The target is the putative HTH-type transcriptional regulator YybR, from Bacteroidota.

Target sequence: MAAIKESSTIQQNKKIALDLCPVTYVMEKIGGYWKPIILYHLSTSDKRYSELKRAIPAVTEKMLIQHLKQLENDGLVIRTAKPVVPPHVTYNLSQSGKGLIPVIQAMAEWAFKEMEGEYK

Starting nanobody, numbered sequentially along the chain: EVQLVESGGGVVQPGGSLRLSCAASGFTISKYNTYWYRQAAGIERELIASIDRSGSIDYVDSVKGRFTISRDNSENTMYLQMNSLRAEDTGLYYCAAITERGGYPKLYWGQGTLVTVSS

Predicted complex (target, then binder):
């Protein structure tokens, strides 16, 4: 009963949050430390897993794989595996993911100005 | 010194064709994703086509089958061939790239080239 209640509460809270502010929709898709960073690196080029891991050395392989799967499930990232041995796997932004490029850039520009003290 | 310079815009009749060019300098176009955007009056810029480093190409539904993106790596130039043009294709066309020059991804735009589709 607790698992069903918690699941229902989580779904109800998501519905309420979306009704109040559409930015919540974006935060559900890209919130946290790693998802914006992954999307930002994929905006420059499609990448193999090893290129992404090298670009983000602080993320563990478990976390990177998990977040890539979540981004794929949300339709923001496309995983392509060529049928060769060993498998050749690349990641790229979907059309929806590419639509986030100006959003992420605006967030970065705001953060850059804030860190330099331009809003004081 | 990353620069993107669009050219090839003009006035055409409905059903006509234009070829846009995006000459890149300060980076190697084949190492990055490159993008075409357009902006009609009173509307935000919209992504319409892209070509990835690997050569993978995406189009939005409204231009699919009519527009073709390509690049010439020896000329460091991206192209947009626009066929079967419609009045709603009128707008300012931009190319864009996000590069990691200086260790931080940054979005670069060209100045835009105007396409007018009218009878």
């Amino acid at each position: 009963m607790a698992a069903i209640k918690e699941s229902s509460t989580i779904q109800q809270n998501k519905k309420i949050a979306l009704d109040l502010c559409p930015v919540t929709y974006v935060m559900e898709k890209i919130g946290g430390y790693w998802k914006p960073i992954i999307l930002y690196h994929l905006s420059t080029s499609d990448k193999r897993y090893s290129e992404l891991k090298r670009a983000i050395p602080a993320v563990t392989e478990k976390m990177l794989i998990q977040h890539l799967k979540q981004l794929e499930n949300d339709g923001l990232v496309i995983r392509t595996a060529k049928p060769v041995v060993p498998p050749h796997v690349t990641y790229n932004l979907s059309q929806s993911g590419k639509g986030l490029i100006p959003v992420i850039q605006a967030m970065a520009e705001w953060a850059f100005k804030e860190m330099e003290g331009e809003y004081k | 010194e990353v620069q993107l310079v669009e050219s090839g815009g003009g006035v055409v009749q409905p059903g006509g064709s234009l070829r846009l060019s995006c000459a890149a300098s300060g980076f190697t176009i084949s190492k990055y994703n490159t993008y075409w955007y357009r902006q009609a009056a009173g509307i935000e810029r919209e992504l319409i086509a892209s070509i990835d480093r690997s050569g993978s190409i995406d189009y939005v539904d409204s231009v699919k089958g009519r527009f073709t993106i390509s690049r010439d790596n020896s000329e460091n130039t991206m192209y947009l061939q626009m066929n079967s043009l419609r009045a709603e294709d009128t707008g300012l066309y931009y190319c864009a790239a996000i590069t990691e020059r200086g260790g931080y991804p940054k979005l670069y735009w060209g100045q835009g080239t105007l396409v007018t589709v009218s009878s």

All structures and binding effects here are computed predictions, not measurements.

Consider the binder substitutions p.Tyr35Ala, p.Asp52Tyr, p.Glu100Lys and p.Lys106Phe, which together are predicted to worsen binding greatly. In the starting binder, Tyr35 hydrogen-bonds to the backbone of target Ser43 and rests against target Lys98 and Ile101. Binder Asp52 pairs with that same lysine, and binder Glu100 bonds to target His41. The mutant cannot be placed reliably on the target, so the blame is hard to assign, and the starting sequence remains the working design.

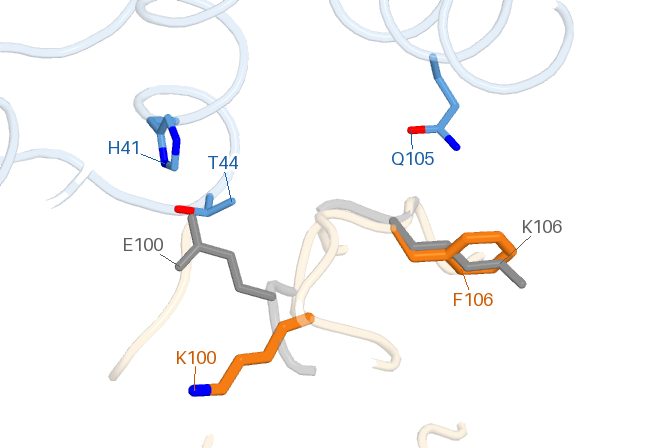
Binder p.Glu100Lys and p.Lys106Phe are overlaid on the earlier pose, with old side chains gray, new ones orange, and target His41, Thr44 and Gln105 blue. Each close-up shows one of several predicted models, with close polar atoms joined by dashes; the text counts only contacts that most of the models share.

With p.Asn33Asp and p.Pro105Ile in place, the binder is expected to bind far worse. Its Asn33, in CDR1, bonds to the backbone of target Leu42 and Asp46, while its Pro105, in CDR3, lies against target Tyr40 and Thr44. No dependable pose emerges. One possible reason is that aspartate gives up asparagine's hydrogen-bond donor and brings negative charge near target Asp46.

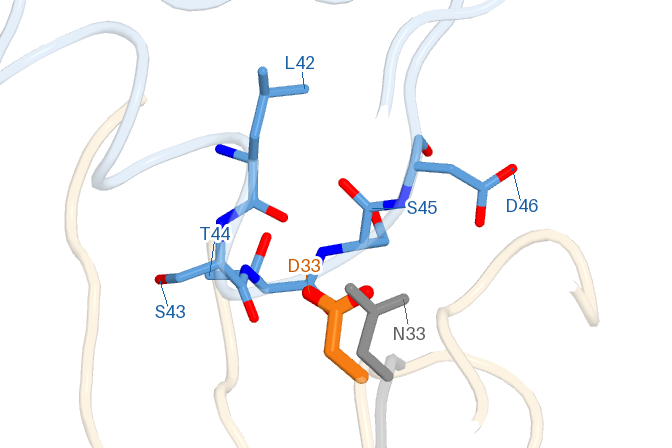
Binder p.Asn33Asp is overlaid on the earlier pose beside target Leu42 through Asp46.

Judged against the working design, p.Tyr32Phe with p.Tyr35Arg gives much weaker predicted binding. Binder Tyr32 leans on target Thr44, and phenylalanine preserves its ring. Arginine at binder position 35 looks more disruptive, replacing an aromatic ring with a positive charge beside target Lys98, though there is no trustworthy structure to confirm this.

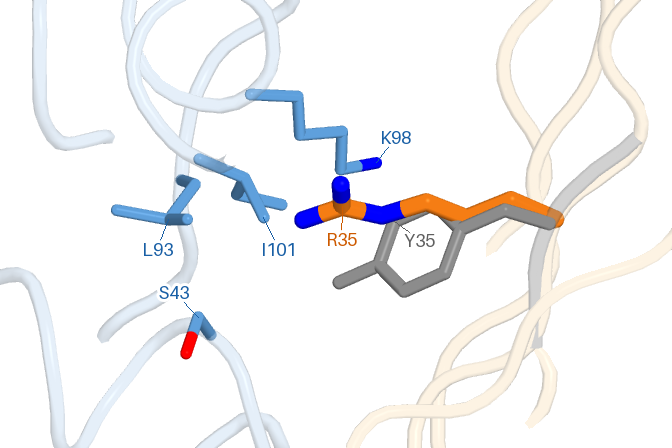
Binder p.Tyr35Arg is overlaid on the earlier pose near target Ser43, Lys98 and Ile101.

Consider p.Tyr35Gln, p.Ser54Asn, p.Asp58His and p.Ile98Trp, which sharply worsen modelled binding. The mutant has no convincing placement. It removes the binder's Tyr35 ring and the Asp58 charge that pairs with target Lys98, and alters a serine bonded to target Asp46. Tryptophan may also be too bulky where binder Ile98 meets target Ser43, Thr44 and Ile101.

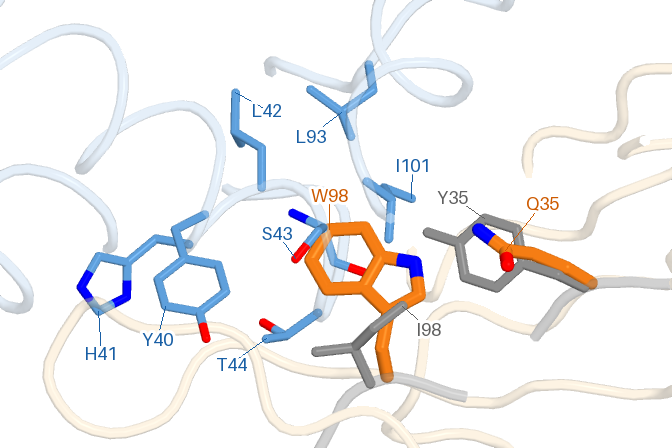
Binder p.Ile98Trp and p.Tyr35Gln are overlaid on the earlier pose near target Ser43, Thr44 and Ile101.

With p.Asp52His and p.Ile98Val in place, the binder is predicted to bind better. Its Asp52 formed a salt bridge with target Lys98 but sat close to the negative target Asp46. Histidine hydrogen-bonds to that lysine and lies against it and target Asn92, probably easing the repulsion. The smaller valine still meets target Ser43 and Thr44 but leaves Ile101. Either change could contribute, and both enter the working design.

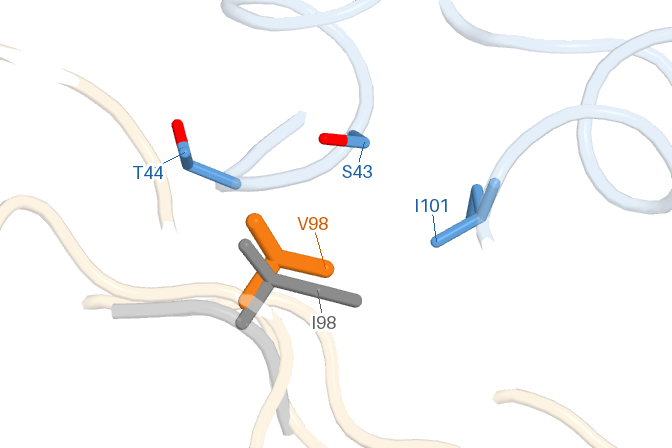
Binder p.Ile98Val appears with target Ser43, Thr44 and Ile101.

Against this new working design, p.His52Ser, p.Arg53Thr, p.Tyr104Arg and p.Lys106Arg diminish predicted binding. Binder Ser52 bonds to target Asp46 but lacks histidine's contacts with target Asn92 and Lys98. Binder Thr53 loses arginine's salt bridges to target Asp46 and Glu51. The two new CDR3 arginines keep their predecessors' partners, which suggests the trouble lies in CDR2.

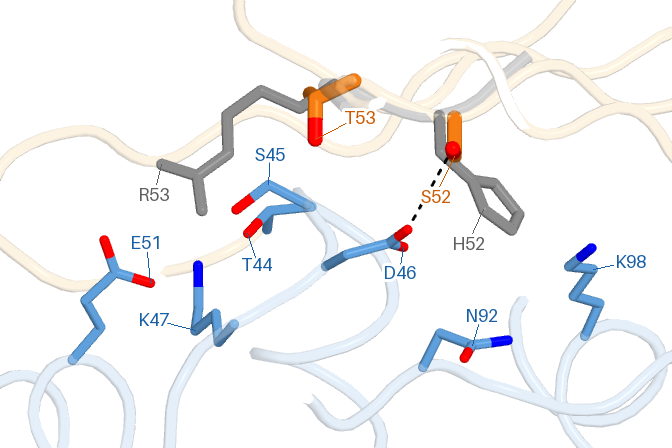
Binder p.Arg53Thr and p.His52Ser appear with target Asp46, Glu51, Asn92 and Lys98.

Consider p.Arg53Lys with p.Ser54Lys, a pair expected to weaken binding considerably. Despite keeping the positive charge, binder Lys53 loses arginine's salt bridges and hydrogen bonds and merely rests on target Ser45. Binder Lys54 finds no lasting partner, whereas serine bonded to target Asp46 through both backbone and side chain. Positive charge alone seems insufficient at this acidic patch.

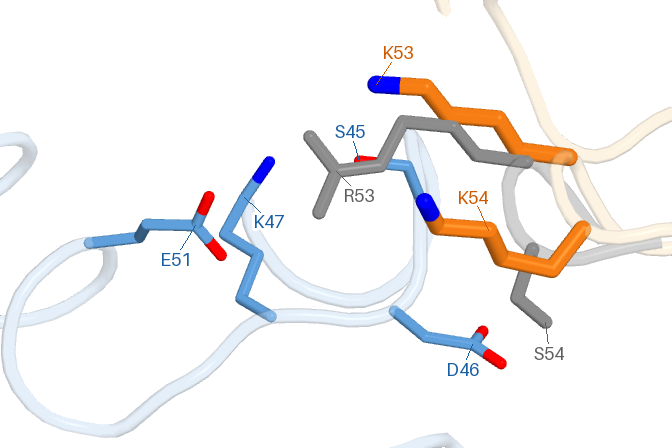
Binder p.Arg53Lys and p.Ser54Lys are shown beside target Ser45, Asp46 and Glu51.

With p.Ile29Val, p.Arg53Thr, p.Arg101Val and p.Gly102Arg in place, predicted binding stays about the same. Binder positions 29, 101 and 102 make no persistent target contact before or after. Binder Thr53 gives up the salt bridges but still meets target Ser45 and bonds to the backbone of target Asp46, so those bridges may be dispensable. The working design is unchanged.

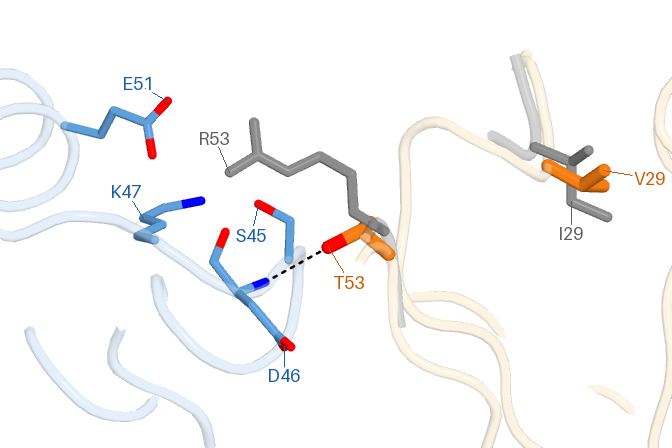
Binder p.Arg53Thr and p.Ile29Val are shown with target Ser45, Asp46 and Glu51.

Judged against the working design, p.His52Ser, p.Arg53Thr, p.Ser54Arg and p.Lys106Arg reduce computed binding. Binder Arg54 gains a salt bridge to target Glu51, but approaches the positive target Arg48 and loses serine's bonds to target Asp46. Serine at binder position 52 again fails to reach target Asn92 and Lys98. The new bridge apparently cannot cover these costs.

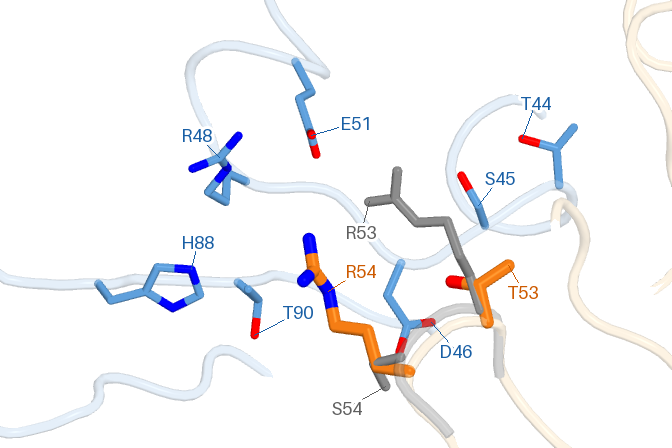
Binder p.Arg53Thr and p.Ser54Arg appear with target Asp46, Arg48, Glu51 and Thr90.

Consider p.Ser54His with p.Tyr104Met, which is predicted to worsen binding. Methionine keeps the tyrosine's contact with target Phe112. Binder His54, however, has no stable hold on the target, and neighbouring Arg53 loses its salt bridge to target Asp46. A small hydroxyl-bearing residue seems to fit this part of CDR2 better than a ring.

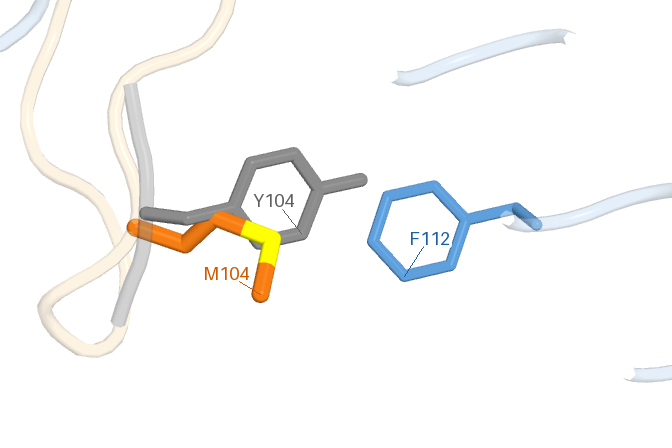
Binder p.Tyr104Met is shown beside target Phe112.

With p.Lys31Met, p.Tyr32Thr, p.Pro105Phe and p.Leu107Tyr in place, modelled binding is far weaker. In the working design, binder Pro105 nestles against target Tyr40, His41 and Thr44, and binder Leu107 against target Ile101, Pro102 and Gln105. Two aromatic replacements might crowd these sites, while binder Thr32 removes a ring from target Thr44. Without a reliable pose, these remain guesses.

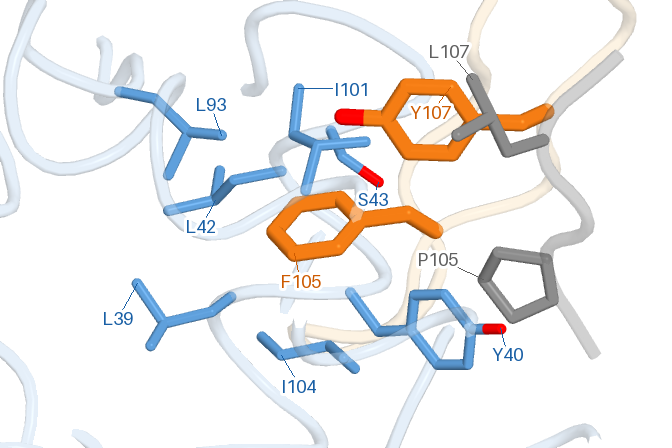
Binder p.Pro105Phe and p.Leu107Tyr are overlaid on the earlier pose near target Tyr40, Ser43 and Ile101.

Compared with the working design, p.Tyr35Thr, p.His52Lys, p.Pro105Met and p.Lys106Tyr bring a large drop in predicted binding. The mutant's position on the target is uncertain. Threonine is probably too short to stand in for binder Tyr35 between target Ser43, Lys98 and Ile101, and binder Lys52 puts a positive charge where histidine bonded to target Lys98.

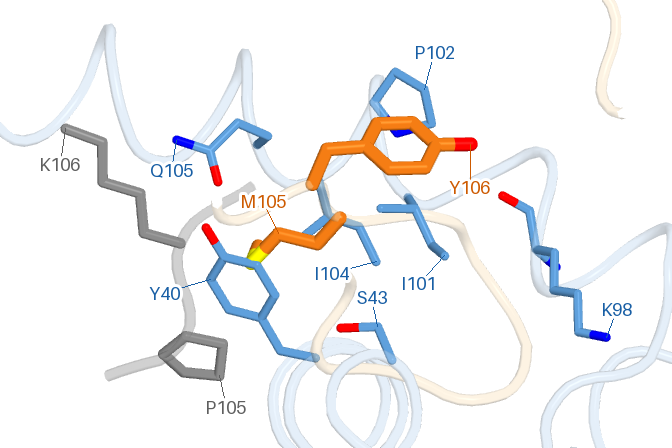
Binder p.Pro105Met and p.Lys106Tyr are overlaid on the earlier pose near target Tyr40, Ile101 and Gln105.

Consider p.Lys31Ser, p.Ser56Ile, p.Pro105Met and p.Lys106Arg, which are predicted to improve binding. Binder Met105 preserves proline's backbone bond to target Tyr40 and its fit against target Tyr40, His41 and Thr44. Binder Ile56 now grazes target Asp46 and Asn92, while the other two positions stay peripheral. Target Asp46 gains hydrogen bonds from binder Asn33 and His52 but loses its salt bridge to binder Arg53. The contacts single out no cause, and all four substitutions join the working design.

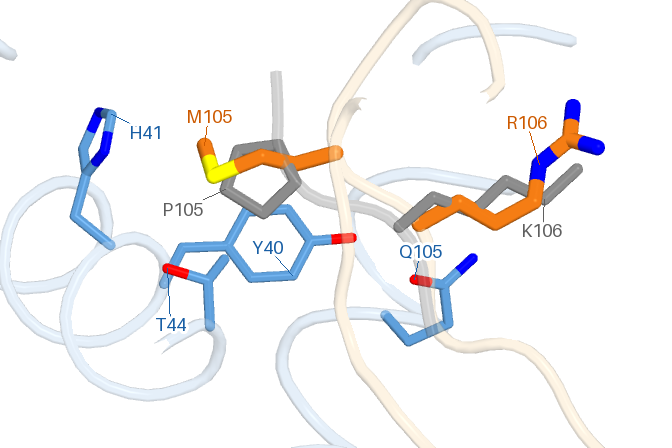
Binder p.Pro105Met and p.Lys106Arg appear with target Tyr40, His41, Thr44 and Gln105.

With p.Tyr35Ser, p.Arg53Leu, p.Tyr104Trp and p.Leu107Phe in place, the binder is expected to bind much worse. No credible complex results. Serine removes the binder's ring from target Lys98 and Ile101, and leucine cannot keep arginine's salt bridge to target Glu51. Larger rings also arrive at the positions facing target Phe112 and Pro102, so several causes are possible.

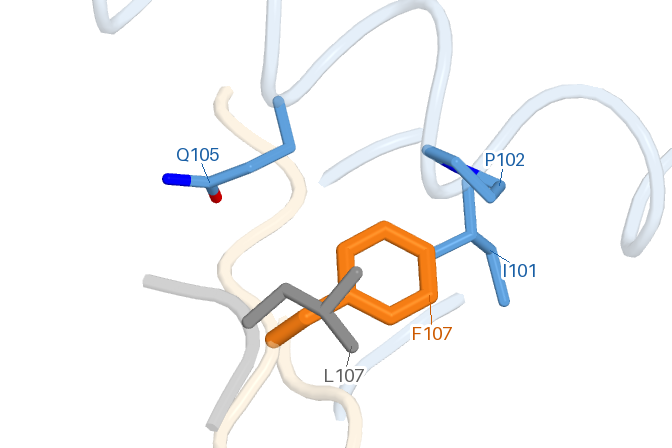
Binder p.Leu107Phe is overlaid on the earlier pose beside target Ile101, Pro102 and Gln105.

Judged against the working design, p.Arg53Thr with p.Tyr104Arg improves predicted binding, and both are carried forward. Binder Thr53 drops the bridge to target Glu51 but holds on to target Ser45 and the Asp46 backbone. Binder Arg104 lies against target Phe112, as tyrosine did. The gain may come from a better-seated CDR2, since binder His52 now presses against target Lys98 and binder Ile56 against target Asn92. Both substitutions appeared earlier in a poorer mutant containing p.His52Ser, which casts suspicion on that serine, although the background differed too.

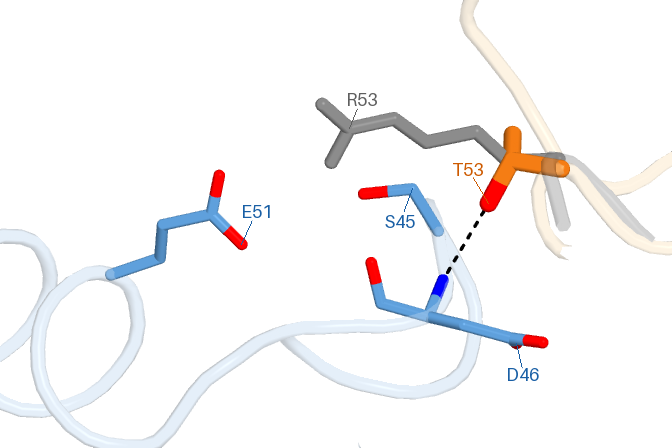
Binder p.Arg53Thr is shown with target Ser45, Asp46 and Glu51.

Consider p.Tyr59Phe with p.Val98Glu, which greatly weakens computed binding. Binder Tyr59 only brushes target Gln95, whereas binder Val98 is tucked against target Tyr40, Ser43 and Thr44. Burying a charge there without a positive partner is the likelier problem, though the mutant yields no dependable pose.

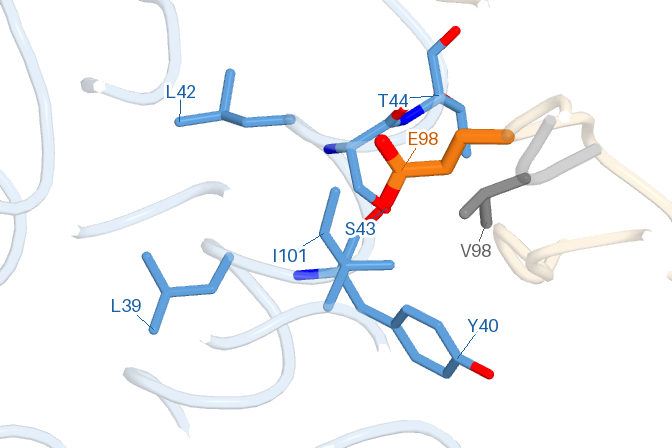
Binder p.Val98Glu is overlaid on the earlier pose near target Tyr40, Ser43 and Thr44.

With p.Ser31Lys and p.Arg104Leu in place, the binder is predicted to bind about as well as before. Either residue at binder position 31 just skims target Thr44 and Ser45. Leucine takes over arginine's contact with target Phe112, suggesting that this ring accepts varied partners. Binder Met105 loses its backbone bond to target Tyr40 at little apparent cost. Neither substitution is kept.

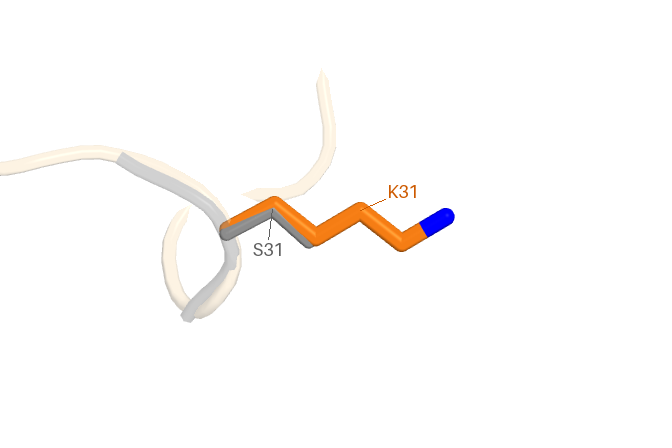
Binder p.Ser31Lys is shown with no target residue close enough to draw.

Relative to the working design, p.Tyr35Val, p.Ile56Thr, p.Val98Asn and p.Leu107Asn leave predicted binding far poorer. Besides losing binder Tyr35 and shortening the side chain against target Asn92, this mutant puts polar amides where hydrocarbon met target Tyr40, Ile101 and Pro102. It cannot be placed with confidence, but lost hydrophobic packing is a reasonable explanation.

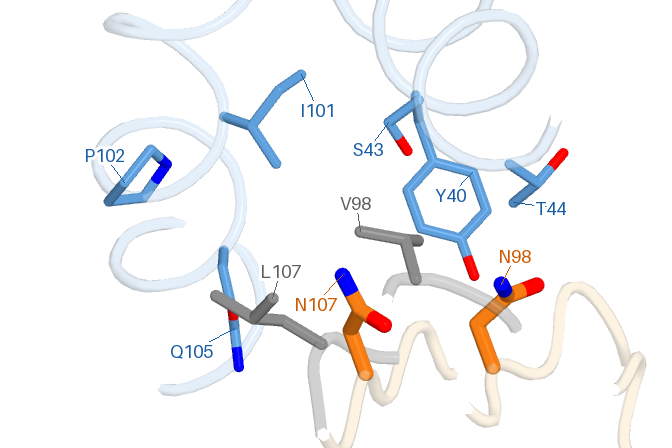
Binder p.Leu107Asn and p.Val98Asn appear with target Tyr40, Thr44, Ile101 and Pro102.

Consider p.Tyr35Trp, p.Tyr59Pro, p.Arg104Gly and p.Leu107His, which are expected to worsen binding severely. Binder Trp35 still covers target Lys98 and Ile101 but lacks tyrosine's hydrogen bond to the target Ser43 backbone. Binder Gly104 abandons target Phe112, and binder His107 loses target Pro102. New bonds from binder Asp58 and the Pro59 backbone to target Gln95 apparently do not compensate.

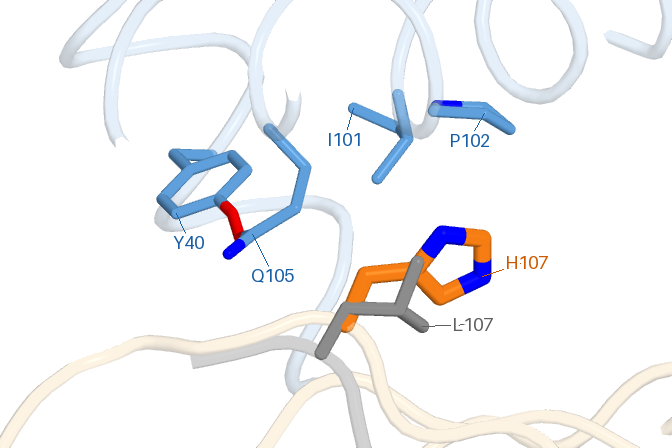
Binder p.Leu107His is shown with target Tyr40, Ile101, Pro102 and Gln105.

The best design overall carries p.Lys31Ser, p.Asp52His, p.Arg53Thr, p.Ser56Ile, p.Ile98Val, p.Tyr104Arg, p.Pro105Met and p.Lys106Arg. It is predicted to bind far better than the starting nanobody, with a confidently modelled interface.

Final sequence: EVQLVESGGGVVQPGGSLRLSCAASGFTISSYNTYWYRQAAGIERELIASIHTSGIIDYVDSVKGRFTISRDNSENTMYLQMNSLRAEDTGLYYCAAVTERGGRMRLYWGQGTLVTVSS

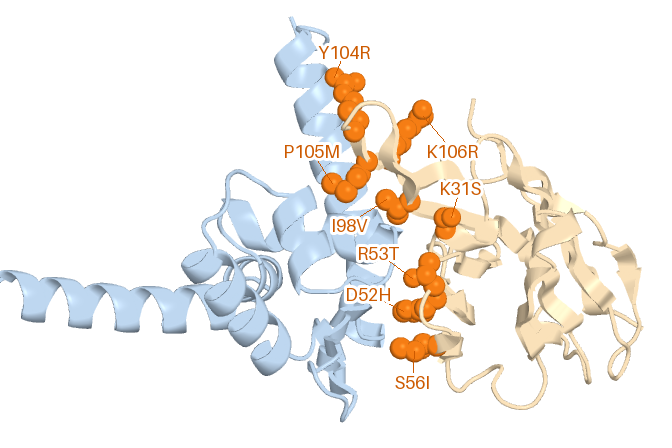
The whole final complex shows the target in pale blue and the binder in pale orange, with side chains that differ from the start as orange spheres.

For this target, the predictions favor a tyrosine at binder position 35, whose ring covers target Lys98 and Ile101 while its hydroxyl reaches the target Ser43 backbone. They also favor nonaromatic, hydrophobic side chains in CDR3: binder Val98 and Met105 against target Tyr40 and Thr44, and binder Leu107 against target Ile101 and Pro102. Every mutant replacing binder Tyr35 or Leu107 fares far worse, although none changes either residue alone.

Around target Asp46 and Lys98, the preference is for well-placed polar groups. Binder Asn33, Thr53 and Ser54 hydrogen-bond to the aspartate's side chain or backbone, binder Ser50 and Asp58 hold the lysine, and binder His52 links the two. Binder Ile56 adds contact with target Asn92. There is more freedom at binder position 31, and at binder position 104, where several sizeable side chains reach target Phe112.

The changes to avoid, as inferred from these combined substitutions, are larger residues at binder position 54, serine in place of binder His52, and bulky, polar or charged residues at binder position 98. The predictions also argue against negative charge beside target Asp46 or positive charge beside target Lys98, and they do not reward a salt bridge gained at the expense of the surrounding hydrogen bonds.